Interviewer: The target is MarR, a transcriptional regulator from Actinomycetes.

Its sequence is: MRVTDVDPITRVRQSLQRQVVAAVLGNEKVARAHGLLVTDLQTLHLLVLREDVRTPSQISDATGMPTSTVTKLIDRLETAGYVRRRPDPADRRKTVLELVAESIAPLRVLYGRTDQEFDDLSRQFTDSELDTVARYLDAVSGFYQIDRLRP

The starting minibinder is: SLAERFFELAATPSTDEEFREAFKLAWRVLLEYDEARESSGEPSEELREAAAGAVVFLPEEFFRYRRRRR

Predicted complex (target, then binder):
Amino acid sequence: MRVTDVDPITRVRQSLQRQVVAAVLGNEKVARAHGLLVTDLQTLHLLVLREDVRTPSQISDATGMPTSTVTKLIDRLETAGYVRRRPDPADRRKTVLELVAESIAPLRVLYGRTDQEFDDLSRQFTDSELDTVARYLDAVSGFYQIDRLRP
Amino acid sequence: SLAERFFELAATPSTDEEFREAFKLAWRVLLEYDEARESSGEPSEELREAAAGAVVFLPEEFFRYRRRRR
Repeated sequence: MRVTDVDPITRVRQSLQRQVVAAVLGNEKVARAHGLLVTDLQTLHLLVLREDVRTPSQISDATGMPTSTVTKLIDRLETAGYVRRRPDPADRRKTVLELVAESIAPLRVLYGRTDQEFDDLSRQFTDSELDTVARYLDAVSGFYQIDRLRP
Repeated sequence: SLAERFFELAATPSTDEEFREAFKLAWRVLLEYDEARESSGEPSEELREAAAGAVVFLPEEFFRYRRRRR
């Protein structure tokens, strides 16, 4: 047996570690390509999916982010061309965000394709195999984090 | 820590309130990640792990929200 052979437990752990790094780096890469922070990109997703969230206060309430943080985030999204500030028709002193459809459309396509590609890859596995993987990932995540929290 | 609390709630949310709390914690985790990247450029391993979890968690909640509206 070659010394470089890696047992299944070690292979899974190393693969999981790579996936954790890849998830963060992948999101940063997408955000950076569009002049955004990771938080900016995630807020843009929220606005696309939640039609009832369109004011700074609504964003702050939904996300728990401080109003000052939300204001800076909106500035970045507006500068990048994804949103525009408009007066609220019901209260002209308040600001309502308008999504810029032309800027949003490519992101909708990108994320829709990414979800589809992930699902297609998953279909190479049986339901039983996917269930086993899900149970393992849940167990490792809970066990690892719980043990670190307990003295 | 913020990371520890996020993982606790995100691992086993059993009520709508727990999901909403985990949702808000995910945003706090990403804010801290962005701040660390902007200031020092090197987030801690714990914060990086939490940010990866938050990135995965948020799309799932968006999906559940849309389904619940139906």

Designer: All structures and effects on binding here are computed rather than measured, with each verdict resting on how a predicted interface is rated.

Interviewer: Is binding impaired by mutating the binder's phenylalanine 19 to tyrosine?

Designer: No, it's predicted to be preserved, and the starting design remains the incumbent, the one to beat. Neither ring makes steady contact with the target from this spot on helix 2. The pose shifts, and binder Tyr33 stops resting against target Glu28, at no apparent cost.

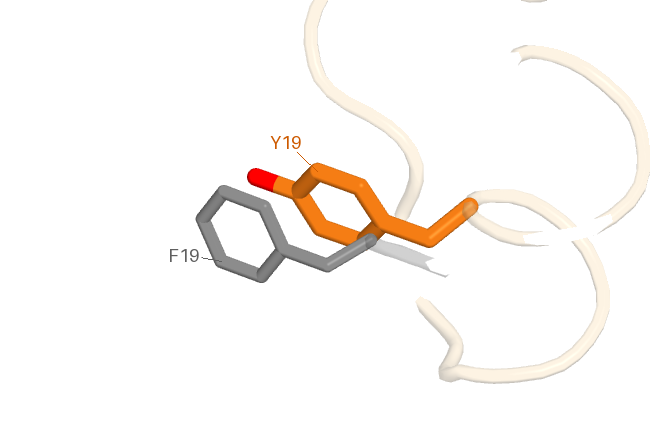
Phenylalanine 19 to tyrosine, with the old side chain gray and the new one orange; target residues, blue in close-ups, are too distant to appear here. Here and below, any dashes link polar atoms that lie close in one sampled model; the text counts only contacts that most of the models share.

Interviewer: Is the phenylalanine 62 to tyrosine variant going to bind the target worse?

Designer: No, about equally in the prediction, so the incumbent stays. Either ring on helix 3 lies against the target's His45, Leu46 and Leu49, and the added hydroxyl finds no hydrogen bond. The pose moves, with binder Trp27 and Arg37 losing their close fit to target Thr39 and Glu28, respectively.

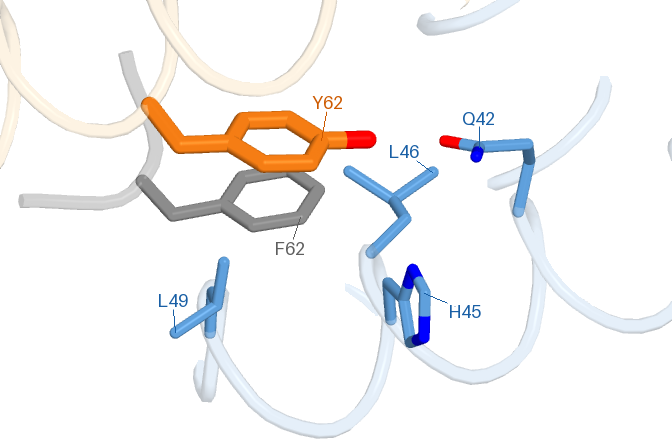
Phenylalanine 62 to tyrosine, beside target Gln42, His45, Leu46 and Leu49.

Interviewer: Is a variant with alanine 52 to glycine and phenylalanine 62 to leucine worth synthesizing for tighter binding?

Designer: Likely yes. It's predicted to bind better and becomes the incumbent. Both mutations shrink side chains on helix 3. Gly52 only grazes target Val20 and Val24, where alanine sat snugly, while Leu62 keeps target Leu46 and Leu49 but leaves His45. Those losses don't explain a gain. The pose shifts, so the helix may settle better, but neither mutation can take the credit alone.

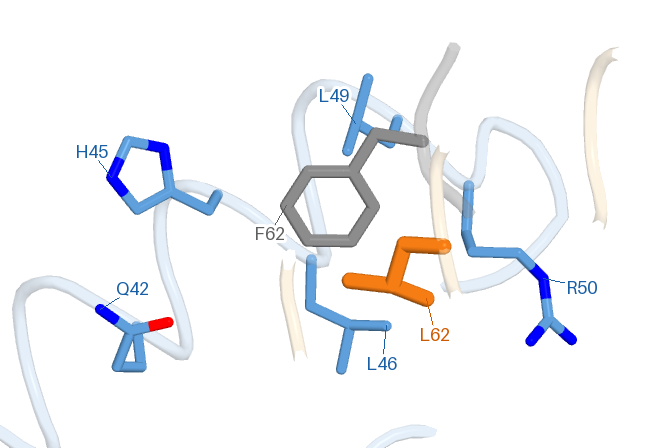
Phenylalanine 62 to leucine, near target His45, Leu46, Leu49 and Arg50.

Interviewer: Would leucine 31 to proline, with glutamate 61 to arginine, hurt how this binder sticks?

Designer: Yes, it's predicted to hurt badly, and the pair is dropped. The variant has no reliable pose. In the incumbent, Leu31 nestles against target Thr39, Met65 and Thr69, while Glu61 on helix 3 has no steady partner. Proline lacks the backbone hydrogen a helix needs, so I suspect it disrupts helix 2, though this step doesn't isolate it.

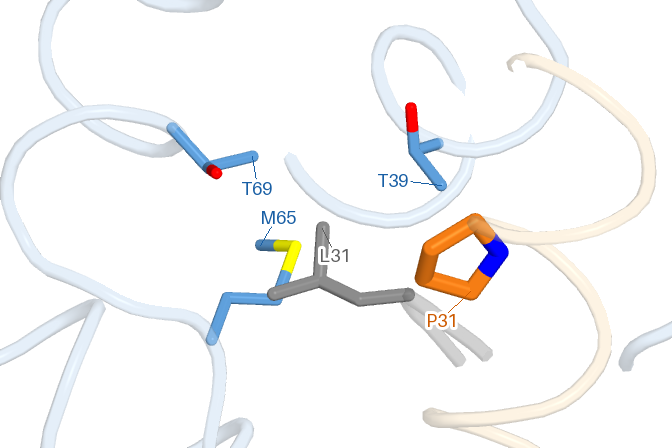
Leucine 31 to proline, with target Thr39, Met65 and Thr69.

Interviewer: Is combining alanine 51 to glycine, valine 55 to isoleucine and phenylalanine 57 to methionine predicted to improve on the incumbent?

Designer: No, it's roughly equal, so none is kept. Along helix 3, Gly51 nearly loses target Val24. Ile55 holds target Val24 and Asn27 but gives up Ala23 and Gln42, and Met57 loses the ring's contact with target Tyr144. Those contacts may be dispensable, or the effects may offset each other.

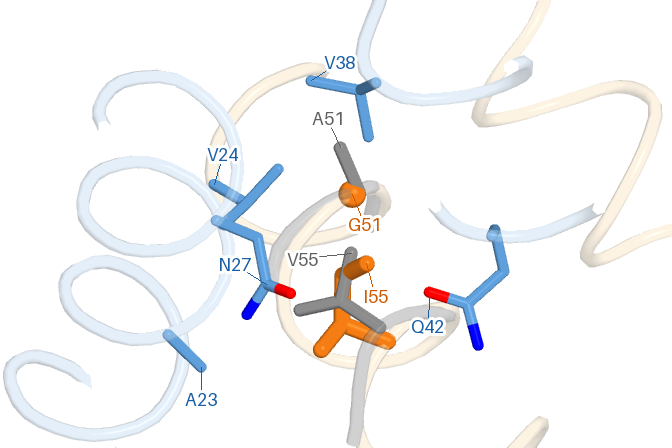
Valine 55 to isoleucine and alanine 51 to glycine, near target Ala23, Val24, Asn27 and Gln42.

Interviewer: Does tryptophan 27 to phenylalanine impair binding?

Designer: Not at all; predicted binding is enhanced, and this becomes the incumbent. The smaller ring on helix 2 keeps target Gln42, Thr43, Thr63 and Met65, letting go of Thr39 and Leu46 in this model. Binder Leu31 also gains a backbone hydrogen bond to target Thr39. My inference is that less bulk lets the helix seat more closely.

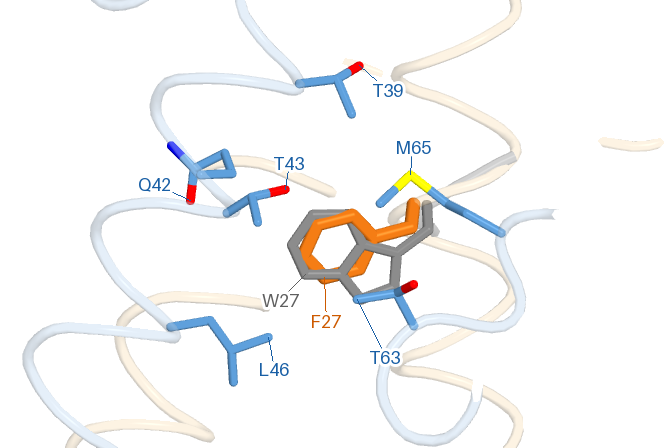
Tryptophan 27 to phenylalanine, among target Thr39, Gln42, Thr43, Leu46, Thr63 and Met65.

Interviewer: Will aspartate 34 to tyrosine, together with alanine 51 to methionine, make it bind worse?

Designer: Yes, far worse by prediction, with no dependable pose, so the incumbent stands. Asp34 on helix 2 hydrogen-bonds to the backbone of target Val38 and Thr39, and to the Thr39 side chain. A short carboxylate suits that job at the start of a target helix, and tyrosine probably can't replace it. Methionine could also crowd target Val24, which binder Ala51 touches.

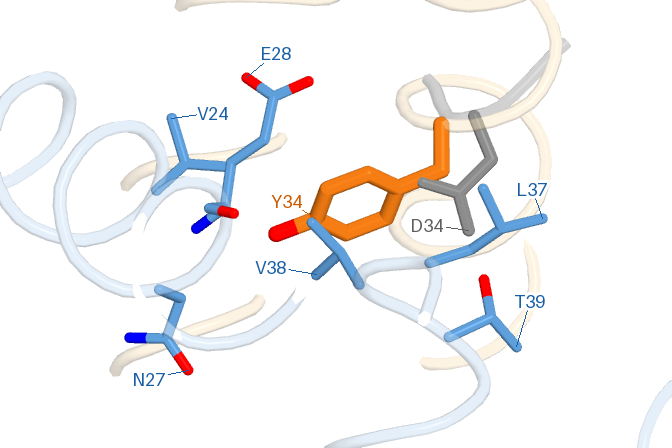
Aspartate 34 to tyrosine, laid onto the earlier design's pose, near target Leu37, Val38 and Thr39.

Interviewer: If I want tighter binding, is leucine 31 to alanine worth making?

Designer: No, it's expected to bind worse, so leucine stays. Ala31 retains the backbone hydrogen bond to target Thr39 but loses the side-chain fit against Thr39, Met65 and Thr69. Since alanine is comfortable in helices, the loss points to leucine's nonpolar bulk.

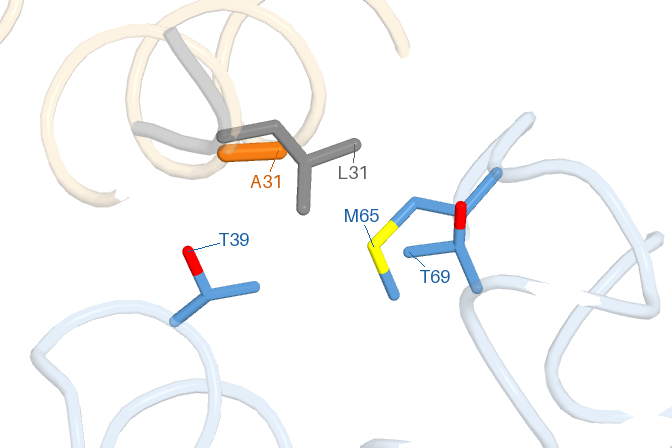
Leucine 31 to alanine, facing target Thr39, Met65 and Thr69.

Interviewer: Would it hurt to combine threonine 12 to tyrosine, phenylalanine 27 to tyrosine and leucine 31 to glycine?

Designer: Yes, that's predicted to hurt, and all are discarded. The pose shifts. In a binder loop, position 12 goes from brushing target Gln145 to brushing Phe143 and Ile146. Tyr27 gains a hydrogen bond to the backbone of target Gln42 but loses Met65. Gly31 loses the hydrogen bond and nearly all of leucine's contact, which makes it a plausible culprit given the alanine result.

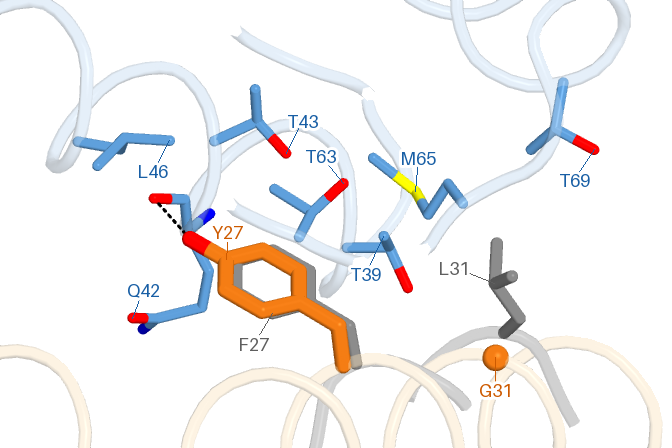
Phenylalanine 27 to tyrosine and leucine 31 to glycine, with target Thr39, Gln42, Thr43, Thr63, Met65 and Thr69.

Interviewer: Is leucine 58 to isoleucine predicted to be an improvement?

Designer: Yes, an improvement, and it's the new incumbent. Both isomers lean on target Gln42 from helix 3, so the local contact doesn't explain it. Binder Leu62, a turn away, now reaches target Arg50, suggesting that the different branching subtly adjusts how the helix sits.

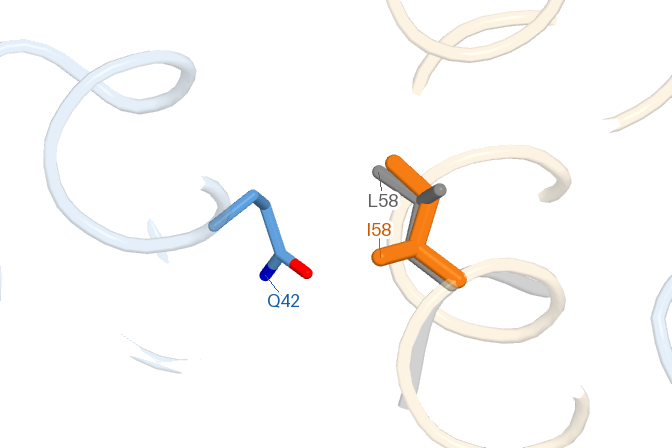
Leucine 58 to isoleucine, beside target Gln42.

Interviewer: Is binding impaired by phenylalanine 7 to tyrosine, glutamate 8 to leucine and arginine 37 to glutamate together?

Designer: Yes, modelled binding is impaired, so the incumbent holds. Helix 1, previously just skimming the target, gains contact: Tyr7 meets target Tyr144 and Gln145, and Leu8 meets target Ile146. On helix 2, however, Arg37 had a salt bridge to target Glu28 while sitting near the like-charged Arg32. Glu37 reverses that, pairing with Arg32 and facing Glu28. That may be a poor trade, though it isn't tested alone.

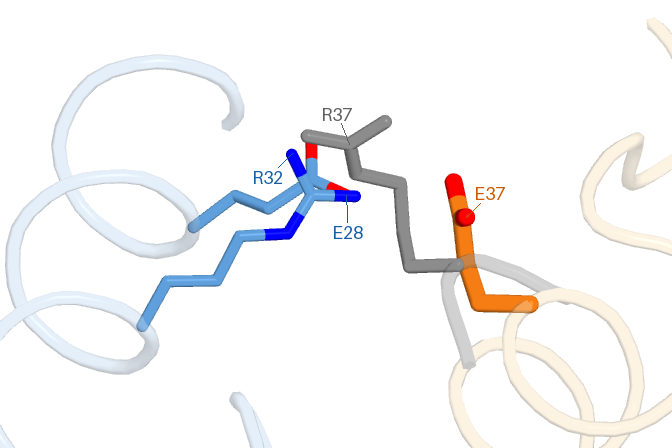
Arginine 37 to glutamate, with target Glu28 and Arg32.

Interviewer: Is the tyrosine 65 to tryptophan variant going to bind worse?

Designer: No, it's computed to bind about equally, and tyrosine stays. Near the end of helix 3, either ring rests against target Arg50. Tryptophan loses the hydrogen bond to target Asp52, which suggests that bond contributes little.

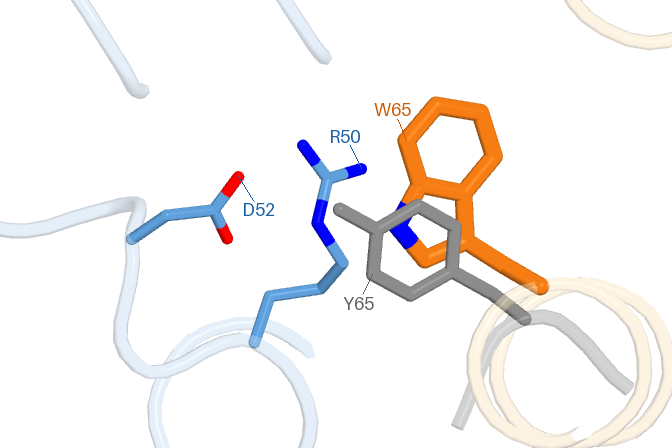
Tyrosine 65 to tryptophan, near target Arg50 and Asp52.

Interviewer: Is tyrosine 65 to glutamine worth synthesizing for a tighter grip?

Designer: Probably not; predicted binding looks unchanged, and so the incumbent remains. Gln65 hydrogen-bonds to target Arg50, replacing the ring contact and the bond to Asp52, while binder Leu62 slips off Arg50. An aromatic ring seems optional here.

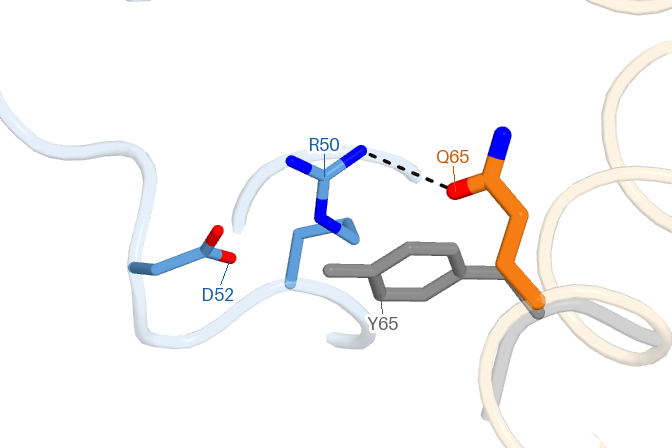
Tyrosine 65 to glutamine, near target Arg50 and Asp52.

Interviewer: Would phenylalanine 27 to tyrosine, leucine 30 to isoleucine and tyrosine 65 to phenylalanine hurt how it sticks?

Designer: Yes, they're predicted to hurt, and none carries forward. Tyr27 keeps the ring's contacts and adds hydrogen bonds to the backbone of target Gln42 and Thr43. But Ile30 on helix 2 loses target Gln42 and the backbone hydrogen bond to Thr39. Phe65 can't bond to target Asp52, and binder Lys24 leaves target Ala62. The new bonds may not repay burying a hydroxyl, or the losses at position 30 may dominate.

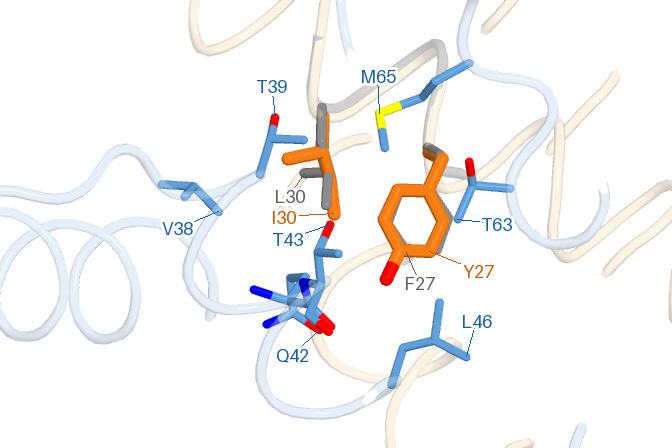
Phenylalanine 27 to tyrosine and leucine 30 to isoleucine, among target Val38, Thr39, Gln42, Thr43, Thr63 and Met65.

Interviewer: Do lysine 24 to arginine, leucine 30 to alanine and glutamate 45 to aspartate improve on the incumbent?

Designer: No, they're a large predicted setback and are dropped. With no trustworthy pose, I can only reason from the old contacts. On helix 2, Lys24 lies along target Ala62, Thr63 and Gly64, and Leu30 covers target Val38, Thr39 and Gln42. Glu45 on helix 3 has no steady contact. Alanine could leave a hollow, though arginine might also fit poorly.

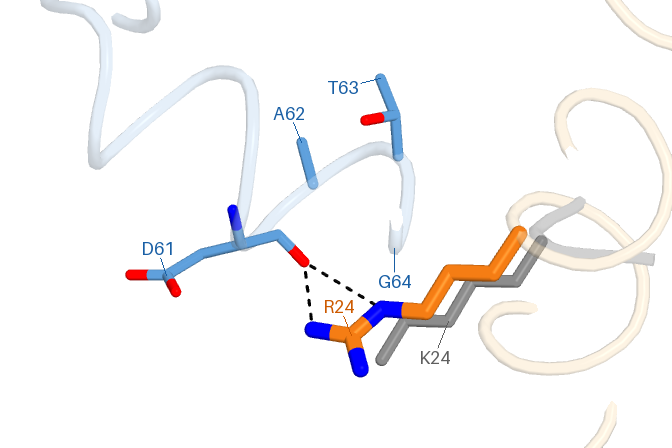
Lysine 24 to arginine, beside target Asp61, Ala62, Thr63 and Gly64.

Interviewer: Is binding impaired by phenylalanine 7 to leucine?

Designer: No, it's preserved in the prediction, and the incumbent stays. This helix 1 position exchanges a glancing touch on target Phe143 for similarly faint ones on Gly142 and Gln145, so there is probably little at stake.

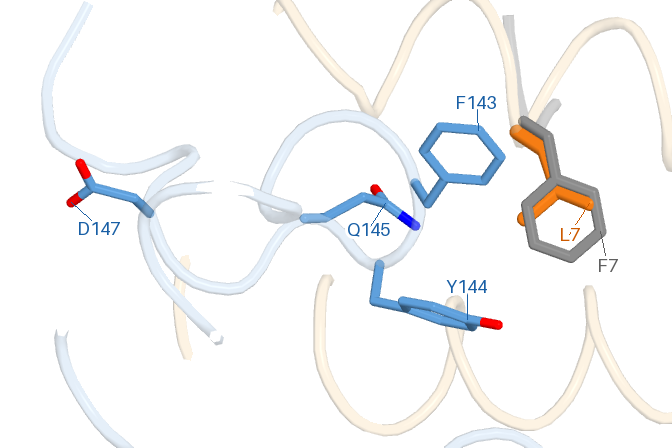
Phenylalanine 7 to leucine, near target Phe143, Tyr144, Gln145 and Asp147.

Interviewer: Will a variant with glutamate 8 to arginine, phenylalanine 19 to histidine and glutamate 49 to phenylalanine bind worse?

Designer: No, it's predicted to bind better, and all three enter the incumbent. Positions 8 and 19 have no steady target contact before or after. On helix 3, Glu49 only skimmed target Gln17, Val20 and Val21, whereas Phe49 settles onto Gln17 and Val20. Binder Tyr65 gains a hydrogen bond to target Arg50, while binder Arg48 loses target Val21. A ring plausibly suits that largely nonpolar patch better than a charge, but this step doesn't isolate it.

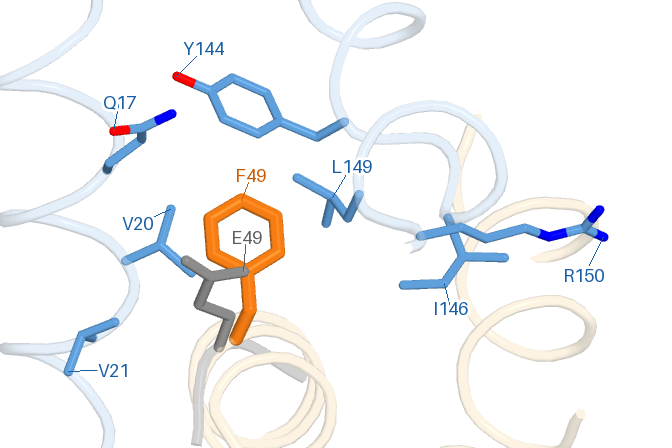
Glutamate 49 to phenylalanine, with target residues including Gln17, Val20 and Val21.

Interviewer: For tighter binding, is valine 55 to leucine with tyrosine 65 to arginine worth making?

Designer: No, it's expected to bind worse, so neither is kept. Leu55 trades target Ala23 for Gln42. Arg65 loses the hydrogen bonds to target Arg50 and Asp52 and puts a positive charge beside Arg50. Binder Lys24, Tyr33 and Leu62 also lose target Ala62, Val38 and His45, respectively. Since tryptophan and glutamine are tolerated at 65, I suspect repulsion there, or crowding at 55, more than the loss of tyrosine.

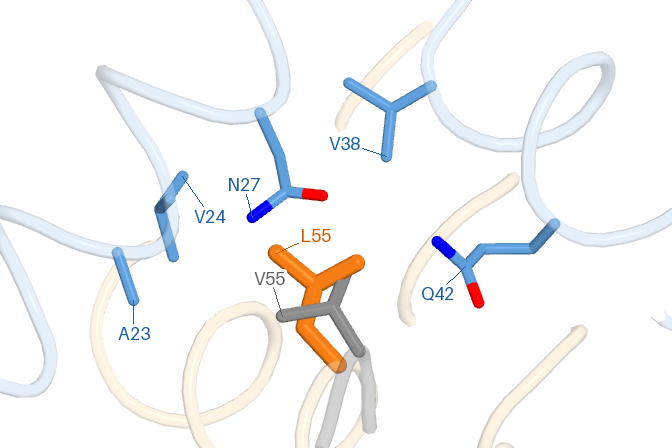
Valine 55 to leucine, among target Ala23, Val24, Asn27, Val38 and Gln42.

Interviewer: Would tyrosine 33 to lysine hurt binding?

Designer: Yes, it's predicted to hurt severely, and tyrosine stays. From helix 2, Tyr33 lies against target Val24, Glu28 and Val38 and hydrogen-bonds to Glu28. Lysine offers only a salt bridge to Glu28. Binder Leu30 and Leu31 also lose their backbone hydrogen bonds to target Thr39, so the ring appears to brace the neighboring interface.

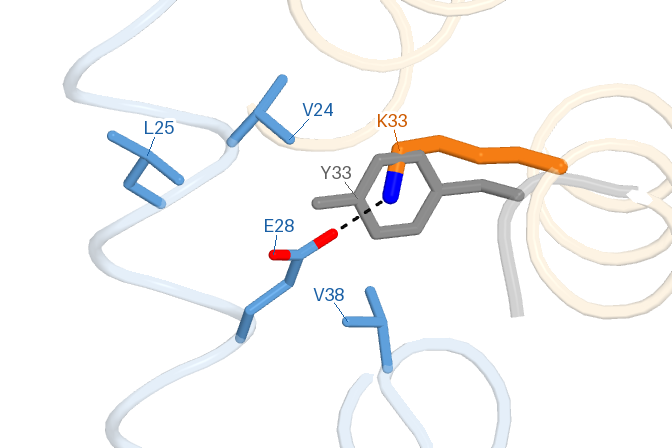
Tyrosine 33 to lysine, with target Val24, Leu25, Glu28 and Val38.

Interviewer: Which design comes out best overall?

Designer: The one carrying glutamate 8 to arginine, phenylalanine 19 to histidine, tryptophan 27 to phenylalanine, glutamate 49 to phenylalanine, alanine 52 to glycine, leucine 58 to isoleucine and phenylalanine 62 to leucine. It's predicted to bind far better than the start, with a confidently modelled interface.

Its sequence is: SLAERFFRLAATPSTDEEHREAFKLAFRVLLEYDEARESSGEPSEELRFAAGGAVVFIPEELFRYRRRRR

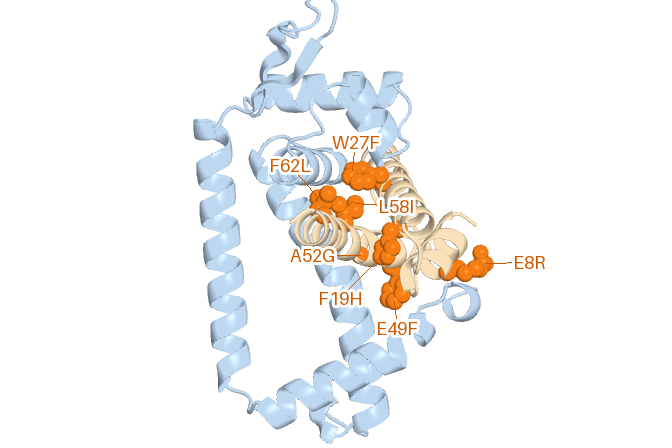
The whole final complex, with the target pale blue, the binder pale orange and side chains that differ from the start as orange spheres.

Interviewer: What does this target want from a binder?

Designer: The predictions favor a closely fitted helix 2. That means phenylalanine over tryptophan at 27, and leucines at 30 and 31 covering the target around Thr39 and Met65. Beside them, Tyr33 supplies a ring against target Val24 and Val38, Asp34 a short hydrogen-bond acceptor for the target's backbone, and Arg37 a positive partner for target Glu28.

On helix 3, they favor nonpolar side chains: Phe49 against target Gln17 and Val20, Val55 against target Val24, Ile58 against target Gln42, and Leu62 against target Leu46 and Leu49. Of these, only Ile58 is supported by a single mutation. Binder positions 7, 19 and 65 look more forgiving.

The clearest things to avoid are shrinking Leu31 and trading the Tyr33 ring for lysine. Combined mutations also cast suspicion on proline in helix 2, tyrosine at 27, replacing Leu30 or Asp34, and placing like charges beside target Glu28 or Arg50. In these predictions, a new hydrogen bond or salt bridge doesn't make up for losing the snug fit of helix 2.